# A nanobody on a GIY-YIG nuclease: reading the interface residue by residue

The target is a GIY-YIG nuclease family protein from Bacteroidota, and the binder is a nanobody.

Target sequence: MFFVYVIKSRNFEFLYKGHCQDLEERLKQHNAGQTKSIKSYIPFDLIYHEQFESRPEAIKREKYFKSAAGRRYLKSKLAP

Starting nanobody sequence, numbered straight through from its first residue like the target: QVQLVETGGGLVQAGGSLRLSCAASGRTISSYHIAWFRQAPGTEREFVALIYTFGMKQYADSVKGRFVISRDNDKNMAYLQMNSLKSEDTAIYYCGAVSSRGPLYGFRPGSYDYWGQGTQVTVSS

Predicted starting complex, target first:
């Protein structure tokens, strides 16, 4: 089982998109500073995820979320 | 189909504690994410706490350190332990459920497919 996820910084207006097999462990890794490019935005909360049966599907969805169209989708999906 | 019934609400003095229960029937909750929301008069339904099927928990900032969400899949129950209650915690509390197979934005009430009727919590000063 694979996940595409969105995490949000608690202290900054910043989102990060990724994929993983274990959401809880991956969030712990991010909050421990193991993703160097975003460690200045710690701590993070998991705000959104989708699950997939295969890694290629999850990778494709992550690439979409990082595109302009995907950012618009997430803005709409995560709006109140 | 999942039916949810909240119990355990009531009147409690500020600083006190209360435990809410969410009894599920129709299906086991083992494949459902469970959340508590609350609504005070004149406000929108507000996120309180979420417990995922895989055990991870998330809380609204206003309740962190005071409230604990839990689940017992064998009894088909979820719980909200509320400690150090404040007058601003006064609200109707609802439990909600959503299948773990779909996408989830867990902080939004529209993401949940099943709701209980709610239970009133009143915190007096």
């Amino acid at each position: 089982m694979f996940f595409v996820y969105v995490i949000k910084s608690r202290n900054f207006e910043f989102l990060y998109k990724g994929h993983c097999q274990d959401l809880e462990e991956r969030l712990k890794q991010h909050n421990a500073g193991q993703t160097k490019s975003i460690k200045s935005y710690i701590p993070f909360d998991l705000i959104y995820h989708e699950q997939f049966e295969s890694r290629p599907e999850a990778i494709k969805r992550e690439k979409y979320f990082k595109s302009a169209a995907g950012r618009r989708y997430l803005k709409s999906k995560l709006a109140p | 189909q999942v039916q949810l019934v909240e119990t355990g609400g009531g009147l409690v003095q500020a600083g006190g504690s209360l435990r809410l229960s969410c009894a599920a029937s129709g299906r086991t909750i083992s494949s459902y994410h469970i959340a508590w929301f609350r609504q005070a008069p004149g406000t929108e339904r507000e996120f309180v706490a979420l417990i995922y099927t895989f055990g991870m928990k998330q809380y609204a900032d206003s309740v962190k350190g005071r409230f604990v969400i839990s689940r017992d899949n064998d009894k088909n129950m979820a719980y909200l332990q509320m400690n150090s209650l404040k007058s601003e915690d006064t609200a109707i509390y609802y439990c909600g459920a959503v299948s773990s197979r779909g996408p989830l934005y867990g902080f939004r009430p529209g993401s949940y497919d099943y709701w209980g009727q709610g239970t009133q919590v009143t915190v007096s000063s």

Every structure and every effect on binding described here was computed, and none has been measured.

## CDR2 beside the target's His49

Introducing Tyr52Gln is predicted to lower binding to the target. In the starting design, Tyr52 sits in CDR2 and rests against the target's Leu46 and His49. With Gln there, the model no longer settles on a placement for the binder, so no new contacts can be read. A plausible reason is that Gln lacks the aromatic ring that Tyr lays against these two residues. The starting design remains the running best.

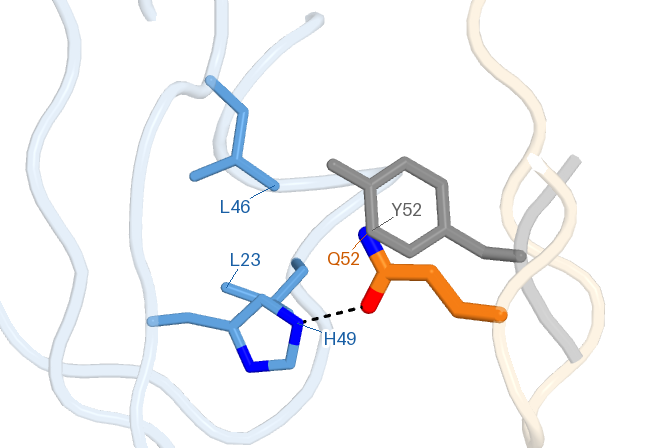
Tyr52Gln in CDR2, with the old side chain in gray, the new one in orange, and the target's Leu23, Leu46 and His49 in blue. The close-ups each come from a single predicted structure, whose polar contacts are dashed; only those that persist from model to model count as bonds in the text.

## The middle of CDR3 along the target's strand

Summary for Gly106Val: a predicted improvement. Gly106, in CDR3, has only a marginal contact with the target's Ile47. Val106 packs against Ile47, and its backbone hydrogen-bonds with the backbone of that same residue. The nonpolar side chain that Gly lacks probably suits Ile47.

The neighborhood shifts too. The binder's Tyr105 leaves Ile47 for the target's Tyr48 and Lys77 and gains a hydrogen bond to Tyr73, while Tyr52 and Met56 let go of Leu46. Val106 is carried forward in the new running best.

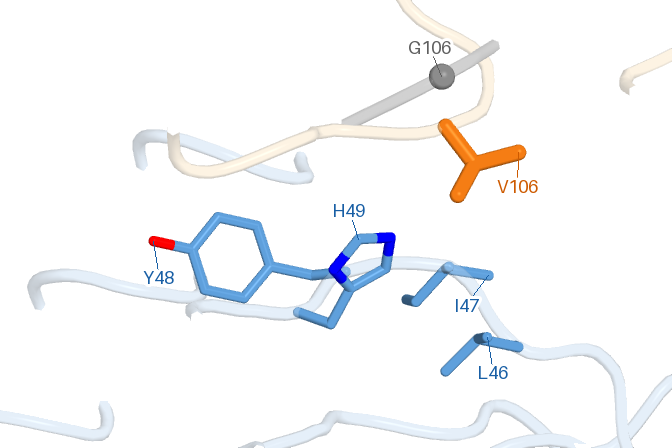
Gly106Val in CDR3, shown with the target's Leu46, Ile47, Tyr48 and His49.

The interaction made by the Pro103Ala variant is predicted to lose strength against the running best. Pro103 is a CDR3 residue lying on the target's Tyr48, and Ala103 still lies there. The contact survives in kind, but Ala is smaller and likely covers less of the tyrosine. Pro103 stays.

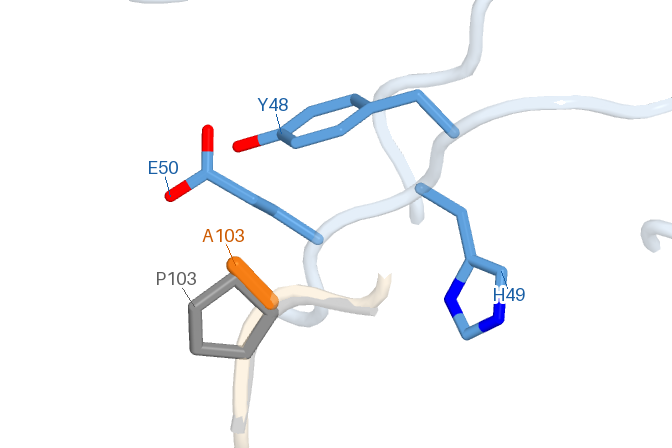
Pro103Ala in CDR3, shown with the target's Tyr48, His49 and Glu50.

If I had to sum up Phe54Ile + Leu104Ser + Val106Ala in a word, it'd be worse, and by a large predicted margin. Before the change, Phe54 in CDR2 lightly touches the target's Phe3 and Leu23. In CDR3, Leu104 packs on His49 and pairs with it backbone to backbone, and Val106 does the same with Ile47.

All three mutations trim nonpolar side chains, and Ser also brings in polarity, which may weaken the grip on this strand. The modelled pose is no longer dependable, though, and nothing here separates the three effects. None of the mutations is kept.

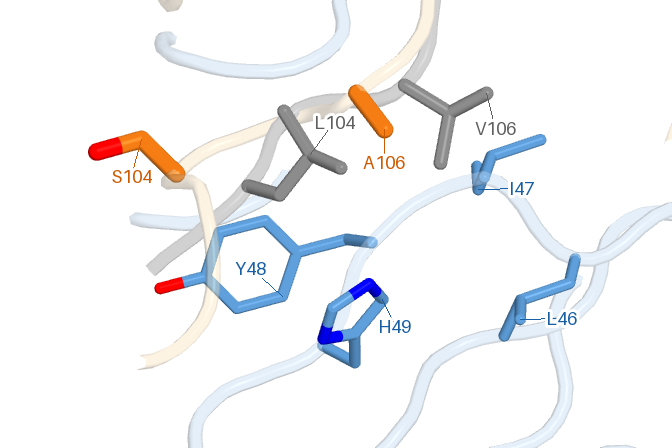
Leu104Ser and Val106Ala laid onto the earlier design's pose, near the target's Leu46, Ile47, Tyr48 and His49.

After Phe107Asn, the binder is expected to show a large loss in affinity relative to the running best. Phe107, also in CDR3, packs on the target's Asp45 and Ile47. Asn is smaller and polar, and the model finds no reliable placement for the design that carries it. Without new contacts to compare, the cause stays open. Phe107 remains in the running best.

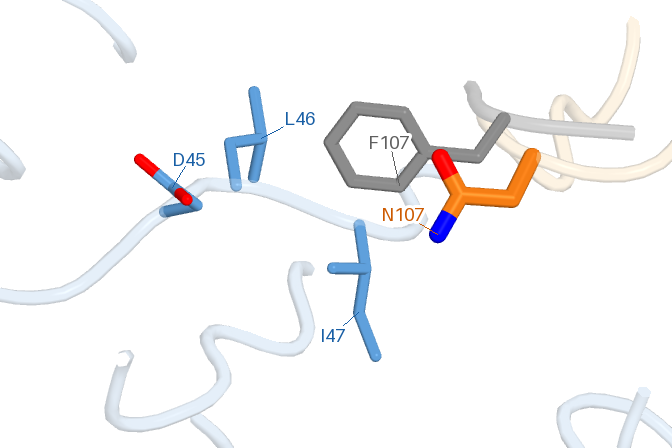
Phe107Asn in CDR3, shown with the target's Asp45, Leu46 and Ile47.

Should the binder carry Leu104Phe, its predicted affinity for the target will fall sharply. Leu104 packs on the target's His49 and shares a backbone-to-backbone hydrogen bond with it. Phe104 loses that bond and only grazes Ile47, Tyr48 and His49.

Other residues rearrange. The binder's His33 now hydrogen-bonds to His49, Tyr52 moves from His49 to Leu46, and Met56 reaches Leu27, while Tyr105 gives up Tyr48 and Tyr73. The new contacts don't make up for the loss in the prediction, perhaps because the bulkier Phe fits poorly where Leu sat. Leu104 stays.

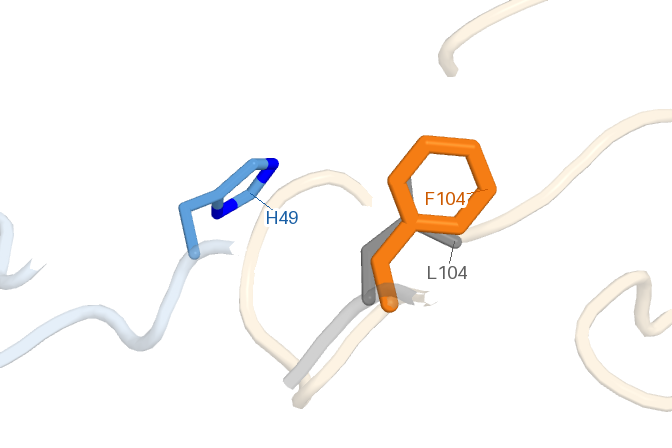
Leu104Phe in CDR3, shown with the target's His49.

## CDR3 near Glu53, Tyr73 and Lys77

Introducing Arg101Gln is predicted to lower binding to the target. Arg101, early in CDR3, forms a salt bridge with the target's Glu53. Gln101 only brushes Gln51, although the binder's Pro103 picks up a contact with Glu50. The likely cost is charge, since neutral Gln cannot form a salt bridge with Glu53. Arg101 stays.

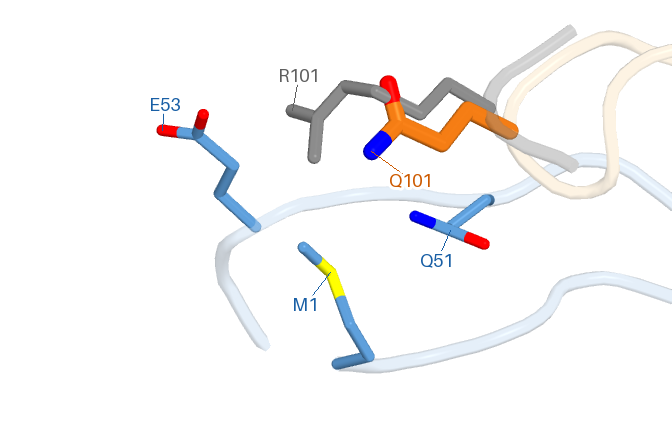
Arg101Gln in CDR3, shown with the target's Met1, Gln51 and Glu53.

Summary for Tyr105Lys: a predicted setback. Tyr105 packs on the target's Tyr48, Lys77 and Leu78 and hydrogen-bonds to Tyr73. Lys105 keeps Tyr48 and Leu78 but loses Lys77 and the hydrogen bond. A second positive charge close to the target's Lys77 is probably unwelcome. The running best keeps Tyr105.

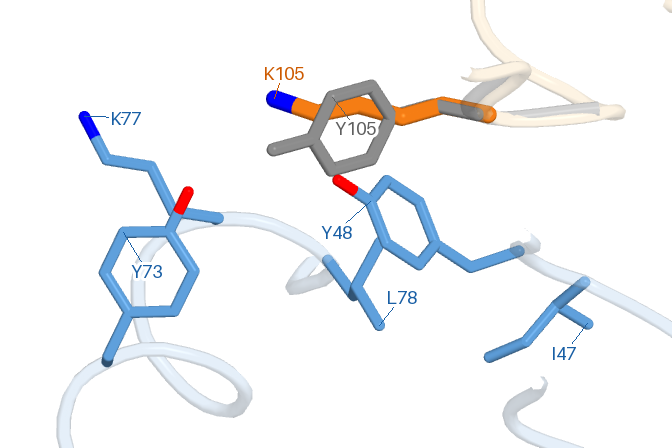
Tyr105Lys in CDR3, shown with the target's Ile47, Tyr48, Tyr73, Lys77 and Leu78.

The interaction made by the Gly102Ala variant is predicted to gain strength over the running best. Position 102 lies in CDR3 between Arg101 and Pro103, and neither Gly nor Ala makes a lasting contact with the target.

The one visible change is next door, where Pro103 adds the target's Glu50 to its contact with Tyr48. That same contact appeared with Arg101Gln, which was predicted to bind less well, so it can't account for the gain alone. The contacts leave this result largely unexplained. Ala102 joins Val106 in the new running best.

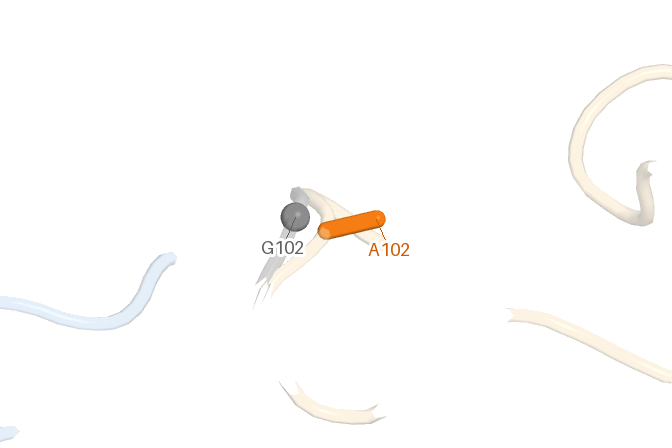
Gly102Ala in CDR3, where no target residue is close enough to be drawn.

## Position 52 revisited

If I had to sum up Tyr52Trp in a word, it'd be worse, with a large predicted drop. In the running best, Tyr52 packs on the target's His49. Trp is also aromatic, but it is larger, and the model can't place the resulting design with any certainty. The extra bulk may be too much for this spot, though the missing pose keeps that tentative. Tyr52 stays.

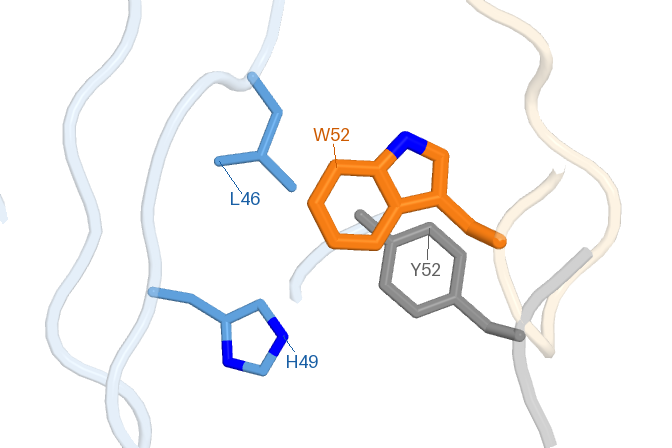
Tyr52Trp in CDR2, shown with the target's Leu46 and His49.

After Tyr52Leu + Ser100Val, the binder is expected to show a loss in affinity relative to the running best. Leu52 still packs on the target's His49. In CDR3, Val100 touches Gln51 as lightly as Ser100 did, and the binder's Phe54 now packs on Phe3.

On paper little is lost. Leu does lack the aromatic ring and hydroxyl of Tyr, which may matter beside His49, but the two mutations were not tested apart. Both are dropped.

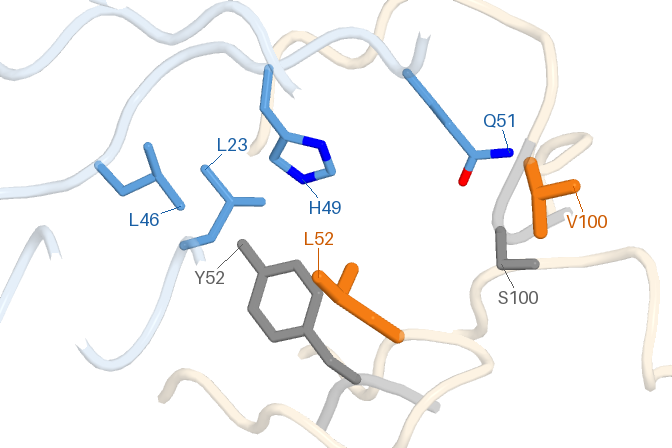
Tyr52Leu and Ser100Val, shown with the target's Leu23, Leu46, His49 and Gln51.

## Positions 106 and 107, around Ile47

Should the binder carry Val106Leu, its predicted affinity for the target will fall sharply. Leu106 keeps both the packing on the target's Ile47 and the backbone-to-backbone hydrogen bond with it.

The changes are around it. Tyr105 gains Ile47 and a hydrogen bond to the backbone of Leu78 but loses Lys77, and Phe107 loses Asp45. Leu branches farther from the backbone than Val, and this difference in shape may disturb the fit, although the contacts don't account for so large a drop. Val106 stays.

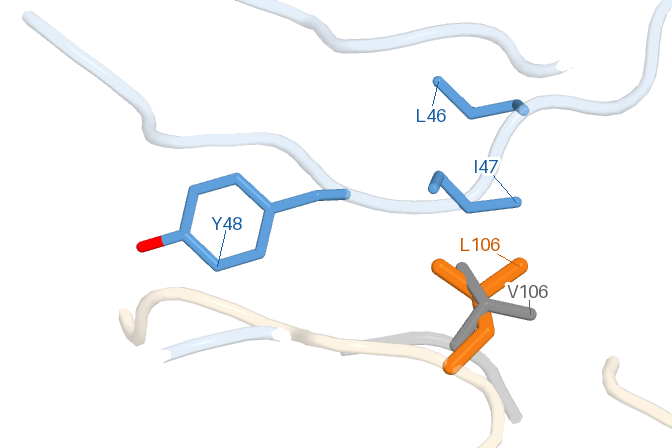
Val106Leu in CDR3, shown with the target's Leu46, Ile47 and Tyr48.

Introducing Val106Ile + Phe107Arg is predicted to raise binding to the target. Ile106 keeps the backbone pairing with the target's Ile47 and packs on Leu46 and His49 as well. Arg107 has no stable contact, whereas Phe107 had packed on Asp45 and Ile47. The binder's Gln58 also loses its hydrogen bond to the backbone of Leu46.

The larger nonpolar surface of Ile106 is a likely contributor, but the pair was tested together, so the credit can't be assigned. Both mutations enter the new running best.

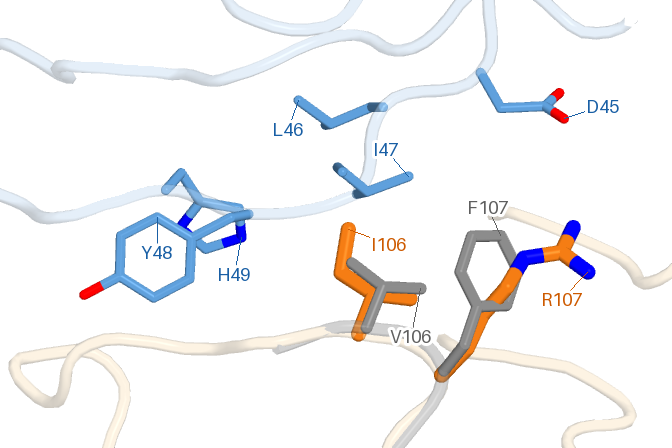
Val106Ile and Phe107Arg in CDR3, shown with the target's Asp45, Leu46, Ile47, Tyr48 and His49.

Summary for Ser100Glu + Ile106Val: a predicted setback. Glu100 touches the target's Gln51 as faintly as Ser100 did. Val106 keeps Ile47 and its backbone hydrogen bond but gives up Leu46 and His49. The smaller side chain at 106 may explain the drop, though the new charge at 100 arrived with it. The running best keeps Ser100 and Ile106.

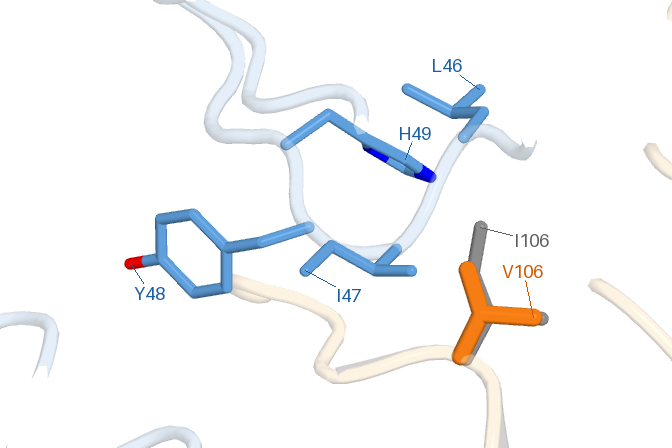
Ile106Val in CDR3, shown with the target's Leu46, Ile47, Tyr48 and His49.

## Both loops at once

The interaction made by the Gln58Arg + Ser100Glu + Arg107Gly variant is predicted to gain strength over the running best. At the end of CDR2, Gln58 barely reaches the target's Leu46, while Arg58 lightly touches Leu27, Asp45 and Leu46. In CDR3, Glu100 again only skims Gln51, and position 107 is free of lasting contacts with either Arg or Gly.

Arg58 puts a positive charge near the negative Asp45, which may help, but the three mutations can't be told apart. All three are carried forward in the new running best.

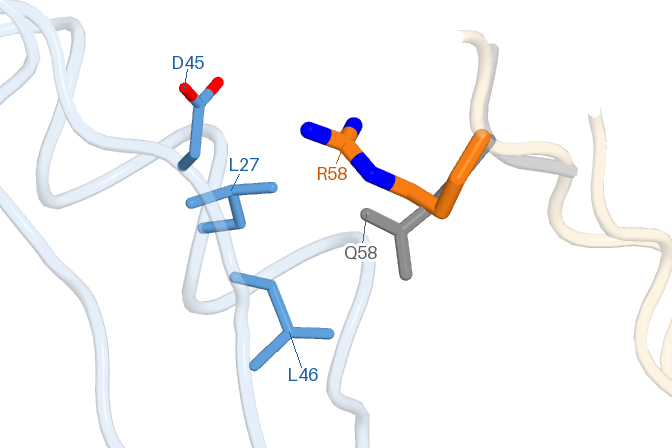
Gln58Arg in CDR2, shown with the target's Leu27, Asp45 and Leu46.

If I had to sum up Arg101Tyr + Leu104Ala + Ile106Ser in a word, it'd be worse, again by a large predicted margin. These CDR3 mutations replace the partner of the target's Glu53, the residue packed and paired with His49, and the one packed on Leu46 and Ile47 and paired with Ile47.

The model gives no trustworthy pose afterward. Losing a charge and two sizable nonpolar side chains together is a reasonable explanation, with no way to divide the blame. The running best is unchanged.

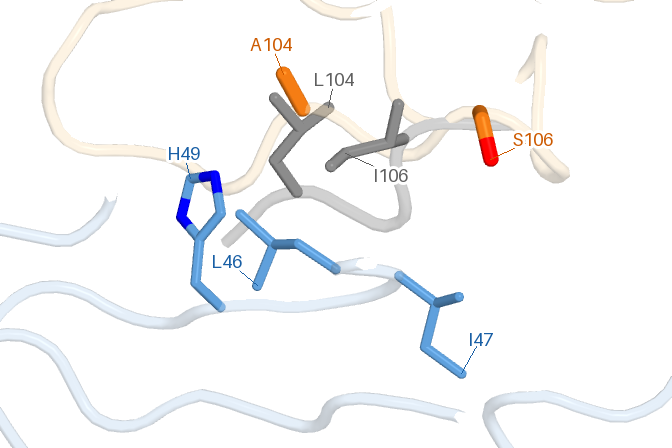
Leu104Ala and Ile106Ser laid onto the earlier design's pose, near the target's Leu46, Ile47 and His49.

After Leu104Ala + Arg108Gly, the binder is expected to show a large loss in affinity relative to the running best. Ala104 loses the packing and backbone hydrogen bond with the target's His49, keeping only faint touches on Ile47, Tyr48 and His49. Gly108 has no side chain to replace Arg108's hydrogen bonds to the backbones of Lys77 and Ala79.

CDR2 shifts as well. Tyr52 trades His49 for Leu46, Phe54 leaves Phe3, and the binder's His33 hydrogen-bonds to His49. Lost nonpolar surface at 104 and lost polar contacts at 108 could both contribute. Neither mutation is kept.

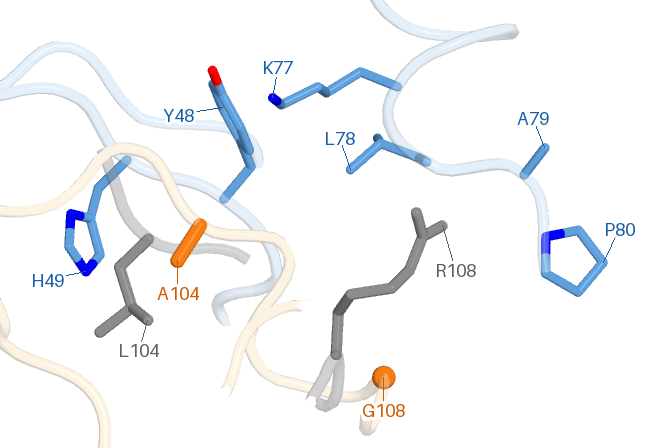
Leu104Ala and Arg108Gly in CDR3, shown with the target's Tyr48, His49, Lys77, Leu78, Ala79 and Pro80.

## CDR2 against the target's Leu23 and Glu24

Should the binder carry Met56Leu, its predicted affinity for the target will fall sharply. Met56, in CDR2, packs on Leu23 and Glu24 of a target helix. Leu56 holds on to Glu24 but loses Leu23. Both side chains are nonpolar, so the shorter reach of Leu is the likelier problem. Met56 stays.

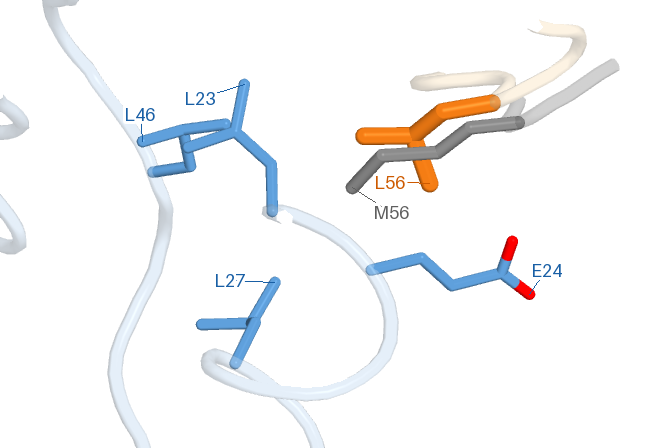
Met56Leu in CDR2, shown with the target's Leu23, Glu24, Leu27 and Leu46.

## The finished interface

The best design overall is the one that took in Gln58Arg + Ser100Glu + Arg107Gly. Relative to the start, it carries Gln58Arg + Ser100Glu + Gly102Ala + Gly106Ile + Phe107Gly, and its predicted gain in binding is large.

Final nanobody sequence: QVQLVETGGGLVQAGGSLRLSCAASGRTISSYHIAWFRQAPGTEREFVALIYTFGMKRYADSVKGRFVISRDNDKNMAYLQMNSLKSEDTAIYYCGAVSERAPLYIGRPGSYDYWGQGTQVTVSS

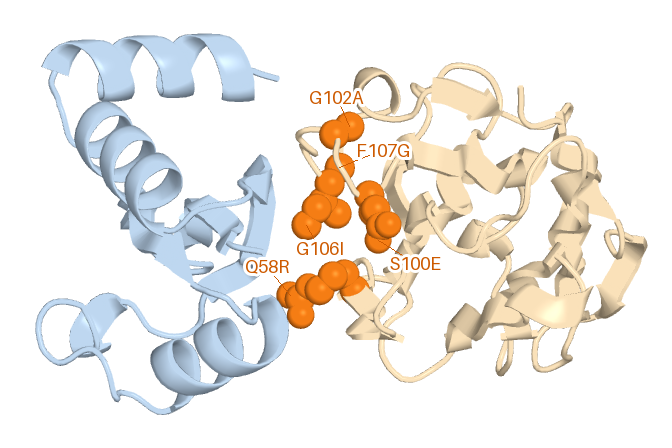
The whole final complex, with the target in pale blue, the binder in pale orange, and the side chains that differ from the start as orange spheres.

## What this target wants from a binder

The predictions favor a CDR3 that runs along the target's strand around Ile47 and His49. Position 104 wants Leu: Phe alone brought a large predicted loss, and the designs with Ser or Ala there also fell, though always with other changes. Position 106 wants a nonpolar side chain branched close to the backbone. Val improved on Gly by itself, Ile looks better still but was only tested in combinations, and Leu is best avoided.

Around that core, position 101 favors a positive charge to meet Glu53, and position 105 favors an aromatic Tyr over another positive charge near Lys77. Pro103 is worth keeping against Tyr48. Arg108, which bonds to the backbones of Lys77 and Ala79, also looks worth keeping, though it was never tested alone.

In CDR2, Tyr52 beside His49 outperformed Gln and Trp in the predictions, and Leu did no better when paired with another change. Met56 is favored over Leu near Leu23 and Glu24. Arg58 near Asp45 is promising but unproven by itself.

Position 107 calls for caution. Asn in place of Phe was predicted to be very costly, yet Arg and then Gly were accepted alongside other mutations, so contact there doesn't seem essential in every setting. Ala102 is favored for reasons the contacts don't reveal. The broad lesson is to keep well-fitted nonpolar side chains on the strand, match charges at its edges, and be wary of changes that add bulk or trim these central residues.